Researcher: How does this antibody Fv sit on its target, a bacterial DUF4154 domain-containing protein?

Target: MTQRVFFFLLTLFSLLGAKEYDTIVMNIEAKLFPKIAILEENIAHNPSPYLNIIIVYKEPDYDAARNFKQKIESTYPDKIGKKKVIVSLTKFESLQIANMDALLVLSHELNELEMIALWANKNKIVTFTYEPAFLEYGFIASIYIGKTTKPYLNSQTIKKYNFVFDSYLLQLSKFKE

Starting design: VH: EVQLEQSGAELMKPGASVKISCKATGYTFTNYNIEWIKQRPGHSLEWIGEIIISDGEAYYNEKVKGKVTFTADASSNTAYMQLSSLTSEDSAVYYCARPDLSSSYWGQGTTLTVSS VL: DIELTQSPATLSVTPGDSVSLSCRASQSILSFLHWYQQKSHESPRLLIKYAKFLESGIPSRFSGSGSGTDFTLSINSVETEDFGVYFCQQDGPRPYTFGGGTKLDIK

Folding the sequences together gives this model.
């Protein structure tokens, strides 16, 4: 095996192994995602005093999931609007409907991504992905980084499952077609 | 490890009422819903309805309106289905189930026989 | 209510044959269609969820496809343990509904 082939194979396995999380992107998402969630009609008009955000992860991403939770909690130590932010971590095998307004999906296997999106959308759960490319699986929101940072919204999923967001959010957003 | 254990077979007379239990073990009972399904001999499965354990809200198939009541007891991790004003059309096997994204679990079934 | 129509009603095969079972919905249910197997005197067993995703512990000879109104369960190289009745079930809009079943018999 030549040194070039060996180095290429190592790089490929690194890309397939663990997701690398950019701290700046994670900080922006931790500030942005709770704001997007409370601008969805069902969450906004729910009289519950809580915004329940679940982070679902695979084992290699546990430290990133914990860090994401801590960043959301430090950004919203009390309330956002009228709601206290509650963040919980779960594995795919332990996902449940109870006490979930929004779901933050970290790195997952491709088959699990599609099932999570179908399940969450049916149950009117607002979904977020760290990786904007995961919106292809039917998730609702991520981040767009261009000249400015914008919410990145999946217009097809929003329409198909009748999610309704505040018009101010829609005006500020980039849309995935 | 997840199990739904149902109460035993029932032999009932027309006009009576019966209460079928479904005891859950191996998971946090209040985090999941319980569905109830009817199967008459030689027939397909019929969804009776579901109960949202966390708040006690129940959804019933219109076909069982006034016949069926769902309840749950979080202290005993047990869901219940009560059938009233029994007729021979109620003779069936009744299942409880916990549907879920990652897995689906079914009770062993409870056979109800209604005869005069 | 969403009506699920399964065909054929009965299918007689020899172990080793490959088969396809059909389920048709009266209106679109997107991908909210699940497949169950039921053997005599047993509870139904989930095989396929969301039209195409294999349940944990189910042999890879089972597969599902379709979306909208037309769905297929395929069994590649039927084994003697596969005989029984197969039901499709939708959990899109309430009330949730089941198909009439396809009985898979040994020839």
């Amino acid at each position: 095996m030549t040194q070039r082939v060996f180095f290429f194979l190592l790089t490929l396995f690194s890309l397939l192994g663990a997701k690398e999380y950019d701290t700046i992107v994670m900080n922006i998402e931790a500030k942005l995602f709770p704001k997007i969630a409370i601008l969805e009609e069902n969450i906004a008009h729910n009289p519950s005093p809580y915004l329940n955000i679940i982070i679902v992860y695979k084992e290699p991403d546990y430290d990133a999931a914990r860090n994401f939770k801590q960043k959301i909690e430090s950004t919203y130590p009390d309330k956002i609007g009228k709601k206290k932010v509650i963040v919980s971590l779960t594995k795919f095998e332990s996902l449940q409907i109870a006490n979930m307004d929004a779901l933050l999906v970290l790195s997952h296997e491709l088959n699990e991504l599609e099932m999570i999106a179908l399940w969450a959308n049916k149950n009117k759960i607002v979904t977020f992905t760290y990786e904007p490319a995961f919106l292809e699986y039917g998730f609702i929101a991520s981040i767009y980084i261009g000249k400015t940072t914008k919410p990145y919204l999946n217009s097809q999923t929003i329409k198909k499952y009748n999610f309704v967001f505040d018009s101010y959010l829609l005006q500020l957003s980039k849309f995935k077609e | 490890e997840v199990q739904l254990e149902q109460s035993g077979a029932e032999l009932m007379k027309p006009g009576a009422s019966v209460k079928i239990s479904c005891k859950a073990t191996g998971y946090t009972f209040t985090n999941y819903n319980i569905e109830w399904i009817k199967q008459r001999p030689g027939h397909s499965l019929e969804w009776i309805g579901e109960i949202i354990i966390s708040d006690g809200e129940a959804y019933y198939n219109e076909k069982v309106k006034g016949k069926v009541t769902f309840t749950a007891d979080a202290s005993s991790n047990t869901a219940y289905m009560q059938l009233s004003s029994l007729t021979s059309e109620d003779s069936a096997v009744y299942y409880c189930a916990r549907p879920d994204l990652s897995s689906s679990y079914w009770g062993q079934g409870t056979t109800l026989t209604v005869s005069s | 209510d969403i009506e699920l129509t399964q065909s054929p009603a009965t299918l007689s095969v020899t172990p080793g044959d490959s088969v396809s079972l059909s389920c048709r919905a009266s209106q679109s249910i997107l991908s909210f269609l699940h497949w169950y197997q039921q053997k005599s005197h047993e509870s139904p067993r989930l095989l396929i969820k969301y039209a195409k995703f294999l349940e944990s512990g189910i042999p890879s000879r089972f597969s599902g496809s379709g979306s909208g109104t037309d769905f297929t369960l395929s069994i590649n190289s039927v084994e003697t343990e596969d005989f029984g009745v197969y039901f499709c079930q939708q959990d899109g809009p309430r009330p949730y509904t089941f198909g009439g079943g396809t009985k898979l018999d040994i020839k």

Modeller: Numbering runs sequentially along each chain. VH Leu101 rests in a hydrophobic patch formed by target Phe92, Met115, Ile116 and Trp119. Nearby, VL aromatics cover a helix, flanked by salt bridges from VL Lys52 to target Glu114 and VL Asp91 to target Lys122. All structures and binding outcomes here are predictions about the interface, untested by experiment.

Researcher: What does VH S102F do?

Modeller: The serine touches target Phe92 and Glu93, hydrogen bonding to the latter's backbone. Predicted affinity decreases sharply. The mutant has no reliable placement, so crowding by the ring is only a guess.

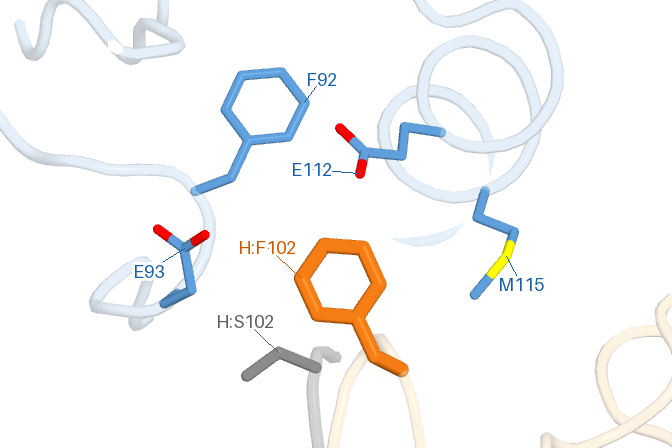
VH S102F near target Phe92 and Glu93, with the old side chain gray, the new one orange and target residues blue. The close-ups each come from a single predicted structure, whose polar contacts are dashed; the text counts only contacts that most of the models share.

Researcher: And VL Y50W?

Modeller: The tyrosine lies against target Met115 and Leu118. The predicted effect is strongly negative. The binding mode is again uncertain; perhaps the larger indole fits poorly against the helix.

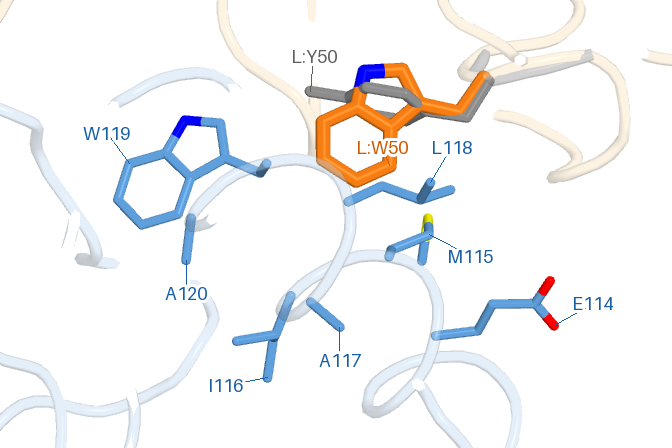
VL Y50W laid onto the parent's pose, near target Met115, Leu118 and Trp119.

Researcher: What about VL F32Y?

Modeller: The phenylalanine contacts target Leu118, Lys122 and Tyr161. This mutant is predicted to bind more tightly and becomes the parent sequence. Tyrosine keeps those contacts and adds hydrogen bonds to Tyr161 and the Leu118 backbone, so its hydroxyl probably anchors an already well-placed ring. VH Asn31 also gains a backbone hydrogen bond with target Ile97.

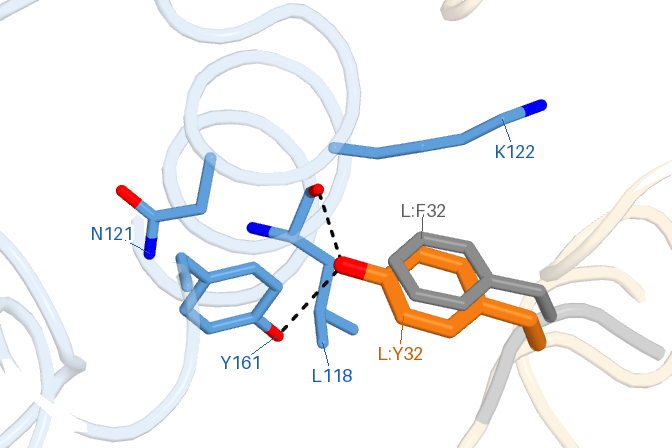
VL F32Y among target Leu118, Lys122 and Tyr161.

Researcher: How does VH S102F fare on this background?

Modeller: Here the serine simply rests against target Phe92 and Glu93. Predicted binding is greatly reduced. The ring meets target Phe92, Glu112 and Met115, while VH Asn31 loses its hydrogen bonds to target Gln96 and Ile97. Accommodating the bulk may shift the neighbouring loop.

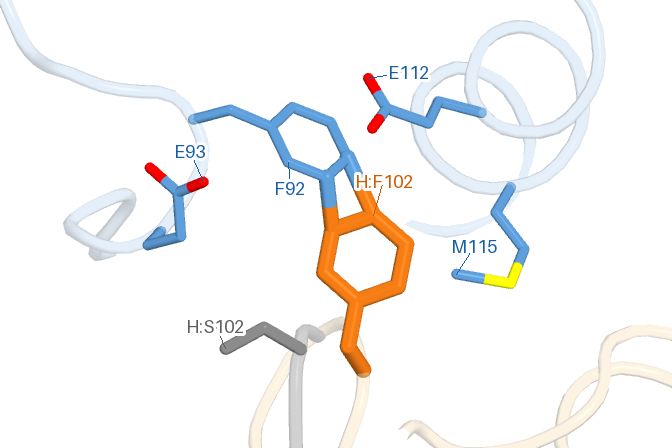
VH S102F beside target Phe92, Glu112 and Met115.

Researcher: What happens with VL L30D?

Modeller: The leucine touches target Lys160 and Tyr161. Predicted affinity increases, and the mutation is carried forward. Aspartate trades that packing for a salt bridge with Lys160, suggesting that a complementary charge suits this spot better than a hydrophobic group.

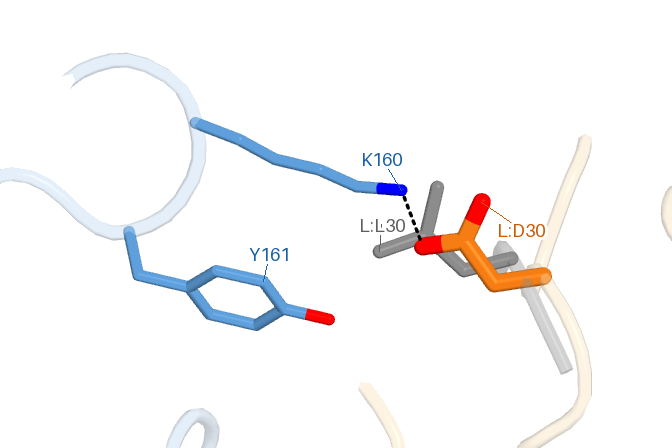
VL L30D beside target Lys160 and Tyr161.

Researcher: And VH N31G + VH L101V + VH S102F?

Modeller: Asn31 hydrogen bonds to target Gln96 and Asn99, and through its backbone to Ile97 and Ala98. Leu101 and Ser102 have their starting contacts. Predicted binding is essentially unchanged, so the parent sequence stays. Glycine keeps only the backbone bonds, valine touches target Leu95, Ile116 and Trp119, and phenylalanine meets target Phe92, Glu112, Met115 and Ile116. The smaller residues may make room for the ring or independently offset its cost.

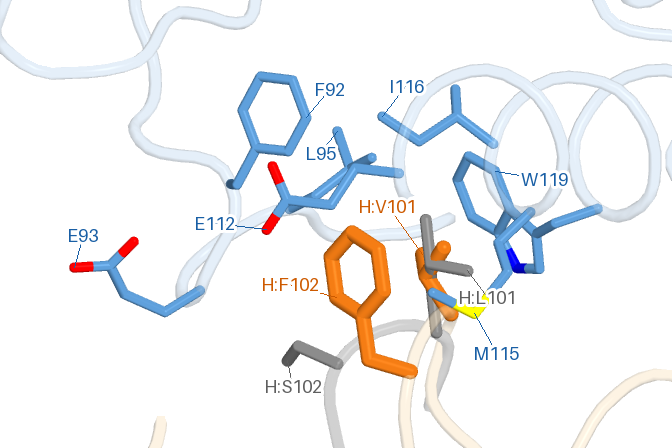
VH L101V + VH S102F near target Phe92, Leu95, Met115 and Trp119.

Researcher: What if the current parent sequence takes VH S102F alone?

Modeller: The serine still contacts target Phe92 and bonds to the Glu93 backbone. The mutant is predicted to bind more weakly. The ring reaches target Glu112 and Met115, but VH Leu101 loses target Phe92, and VH Asn31 its bond to target Gln96. This suggests the two accompanying mutations were compensating.

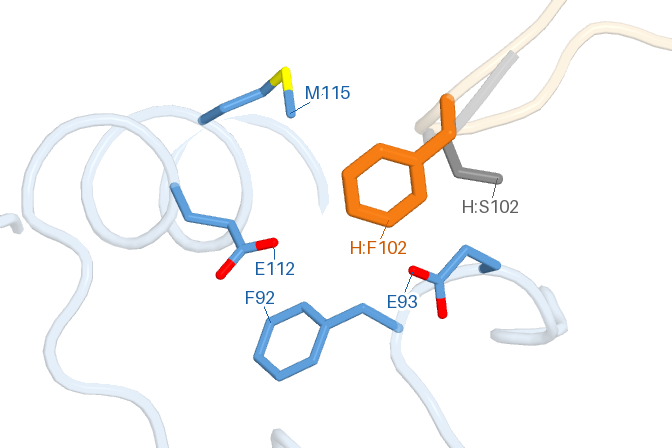
VH S102F with target Phe92, Glu93, Glu112 and Met115.

Researcher: How about VH N31G + VH L101V + VL E55V?

Modeller: Asn31 bonds along target Gln96 to Asn99, Leu101 occupies the hydrophobic patch, and Glu55 has no lasting target contact. The combination is predicted to be advantageous and becomes the parent sequence. Glycine retains the backbone bonds, while Val101 keeps the whole patch and adds target Leu95. VH Ser102 exchanges target Glu93 for Met115, and Val55 finds no steady partner. The smaller VH residues may seat the loops better, but no single mutation can be credited.

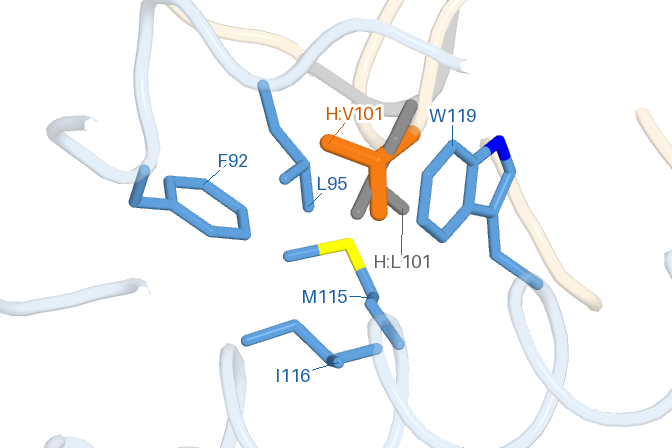
VH L101V among target Phe92, Leu95, Ile116 and Trp119.

Researcher: What comes of VH S102W + VL S31T + VL F53H?

Modeller: Ser102 touches target Phe92 and Met115, Ser31 meets target Leu118, and Phe53 covers target Asn111, Glu114 and Met115. The set is predicted to be tolerated, without a clear gain, and is not kept. Tryptophan adds packing and bonds to the Phe92 backbone, and histidine bonds to Glu114. However, threonine only grazes Leu118 and VH Val101 loses Phe92, so gains and losses may cancel.

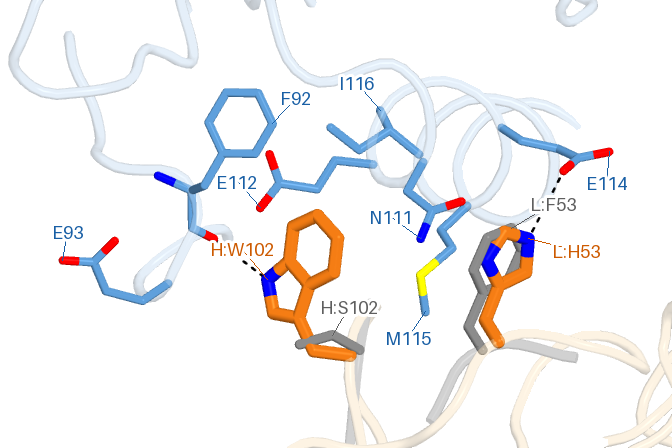
VH S102W + VL F53H near target Phe92, Glu114 and Met115.

Researcher: And VH V101I?

Modeller: The valine contacts the hydrophobic patch, including target Leu95. Predicted affinity stays about level, and valine remains. Isoleucine misses Leu95 but holds the rest, while VH Ser102 loses target Met115. The patch apparently accepts either beta-branched side chain.

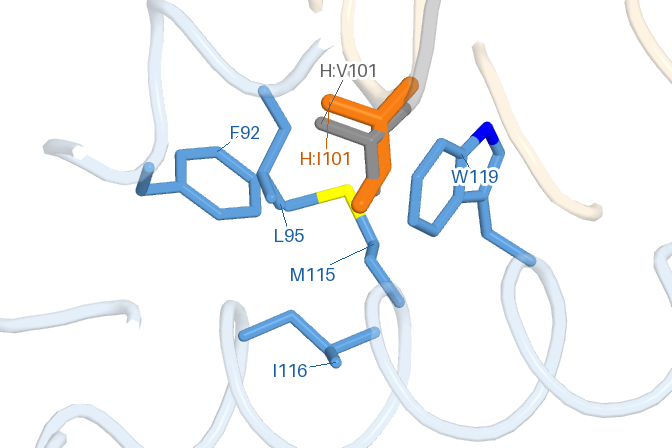
VH V101I among target Phe92, Leu95, Met115 and Trp119.

Researcher: What about VH D100A + VL D30E + VL Y50V?

Modeller: Asp100 brushes target Trp119, Asp30 pairs with target Lys160, and Tyr50 now spans target Met115, Leu118 and Trp119. Together the mutations are predicted to be severely damaging. Alanine still brushes Trp119, and glutamate keeps the salt bridge while bonding to target Tyr161. Val50 reaches only Leu118, and both VH Val101 and VL Ser31 lose packing. Removing the tyrosine ring is a plausible cause, though it is not isolated.

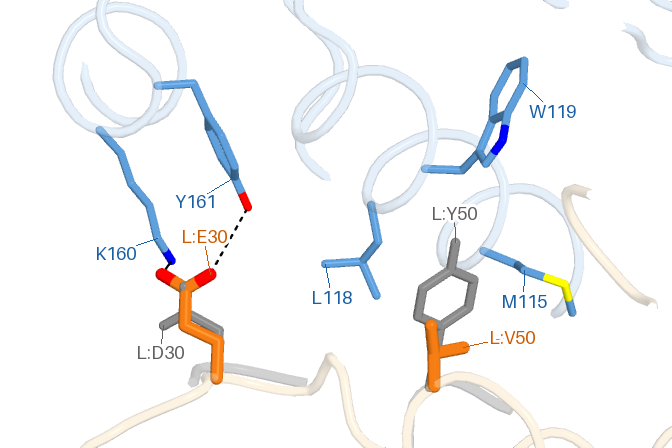
VL D30E + VL Y50V with target Met115, Leu118, Trp119 and Lys160.

Researcher: How does VL Y50R + VL F53M + VL Y96W fare?

Modeller: Tyr50 and Phe53 cover the target helix between Asn111 and Trp119, and Tyr96 packs against and hydrogen bonds to target Lys122. Predicted affinity decreases steeply. No dependable pose emerges to explain why, although the original rings may match the helix's shape better.

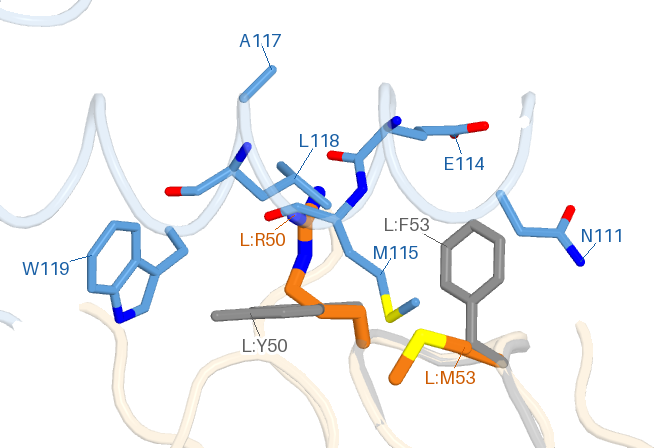
VL Y50R + VL F53M laid onto the parent's pose, near target Asn111, Met115 and Leu118.

Researcher: And VH D55N + VL D30G + VL G92N?

Modeller: Asp55 has no steady target partner, Asp30 pairs with target Lys160, and Gly92 skims target Lys122. The predicted effect is roughly neutral, leaving the parent sequence in place. The salt bridge disappears, Asn92 settles against Lys122, and Asn55 remains unengaged. Either the new packing compensates, or the earlier gain at VL position 30 came partly from removing leucine.

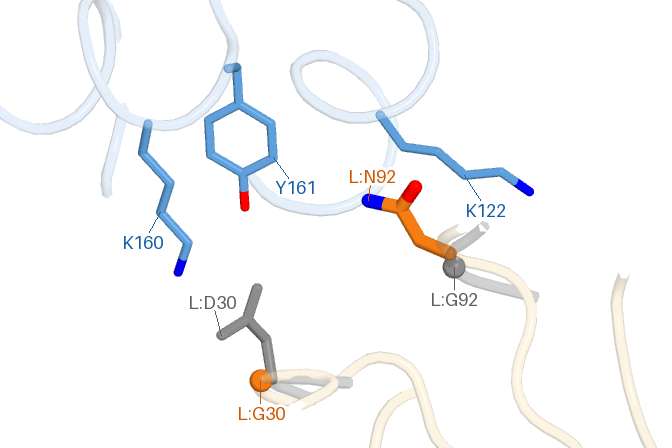
VL D30G + VL G92N near target Lys122, Lys160 and Tyr161.

Researcher: What does VH S54R + VH V101L + VL F53Y do?

Modeller: Ser54 lightly touches target Ala98, Val101 fills the hydrophobic patch, and Phe53 lies on target Asn111, Glu114 and Met115. Predicted binding is reduced, so the set is dropped. Arginine packs against Ala98 and tyrosine bonds to Glu114, but leucine misses target Leu95. VH Gly31 and Tyr32 also lose hydrogen bonds to the target backbone at Ala98, Ser94 and Leu95. The added bulk may displace their loop.

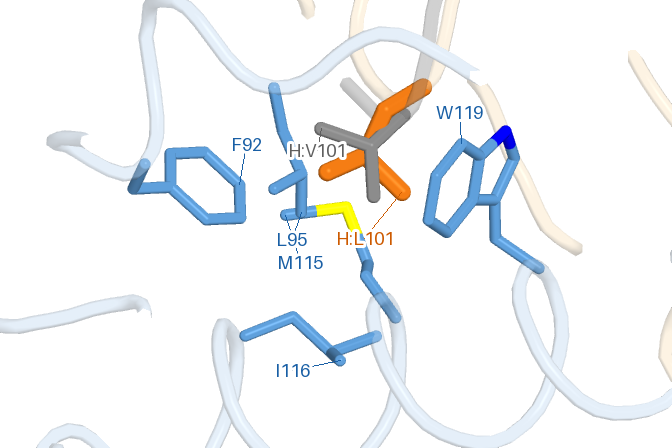
VH V101L among target Phe92, Leu95, Ile116 and Trp119.

Researcher: Which design comes out best overall?

Modeller: The one carrying VH N31G + VH L101V + VL L30D + VL F32Y + VL E55V. It is predicted to bind far more tightly than the start, with a confidently modelled interface.

Final design: VH: EVQLEQSGAELMKPGASVKISCKATGYTFTGYNIEWIKQRPGHSLEWIGEIIISDGEAYYNEKVKGKVTFTADASSNTAYMQLSSLTSEDSAVYYCARPDVSSSYWGQGTTLTVSS VL: DIELTQSPATLSVTPGDSVSLSCRASQSIDSYLHWYQQKSHESPRLLIKYAKFLVSGIPSRFSGSGSGTDFTLSINSVETEDFGVYFCQQDGPRPYTFGGGTKLDIK

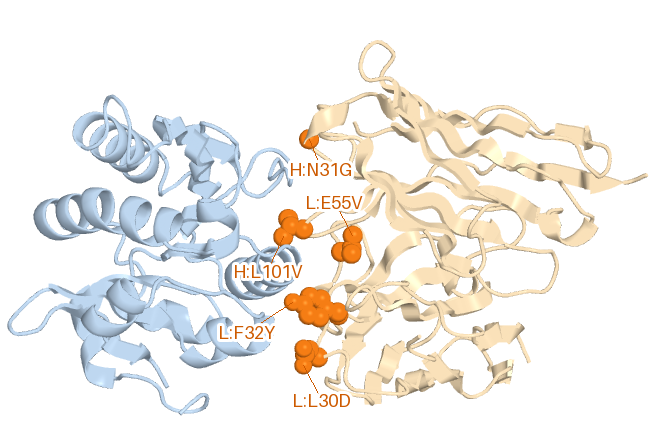
The whole final complex, with the target pale blue, the binder pale orange and side chains that differ from the start as orange spheres.

Researcher: So what does this target want from a binder?

Modeller: The predictions favor valine or isoleucine at VH 101 in the hydrophobic patch, with VH Gly31 and Tyr32 hydrogen bonding to the target backbone between Ser94 and Ala98. Along the helix they favor aromatics: VL Tyr50 and Phe53 for packing, and VL Tyr32 for its added hydrogen bonds. VL Lys52 and Asp91 complement the charges of target Glu114 and Lys122, with VL Tyr96 also holding that lysine. Facing target Lys160, aspartate is preferred over leucine at VL 30, though its salt bridge appears replaceable.

They argue against replacing VL Tyr50, since every mutant doing so fares much worse, and against phenylalanine alone at VH 102, where large rings are tolerated only alongside other mutations. Extra contacts seem not to pay when they cost the hydrogen bonds of VH positions 31 and 32.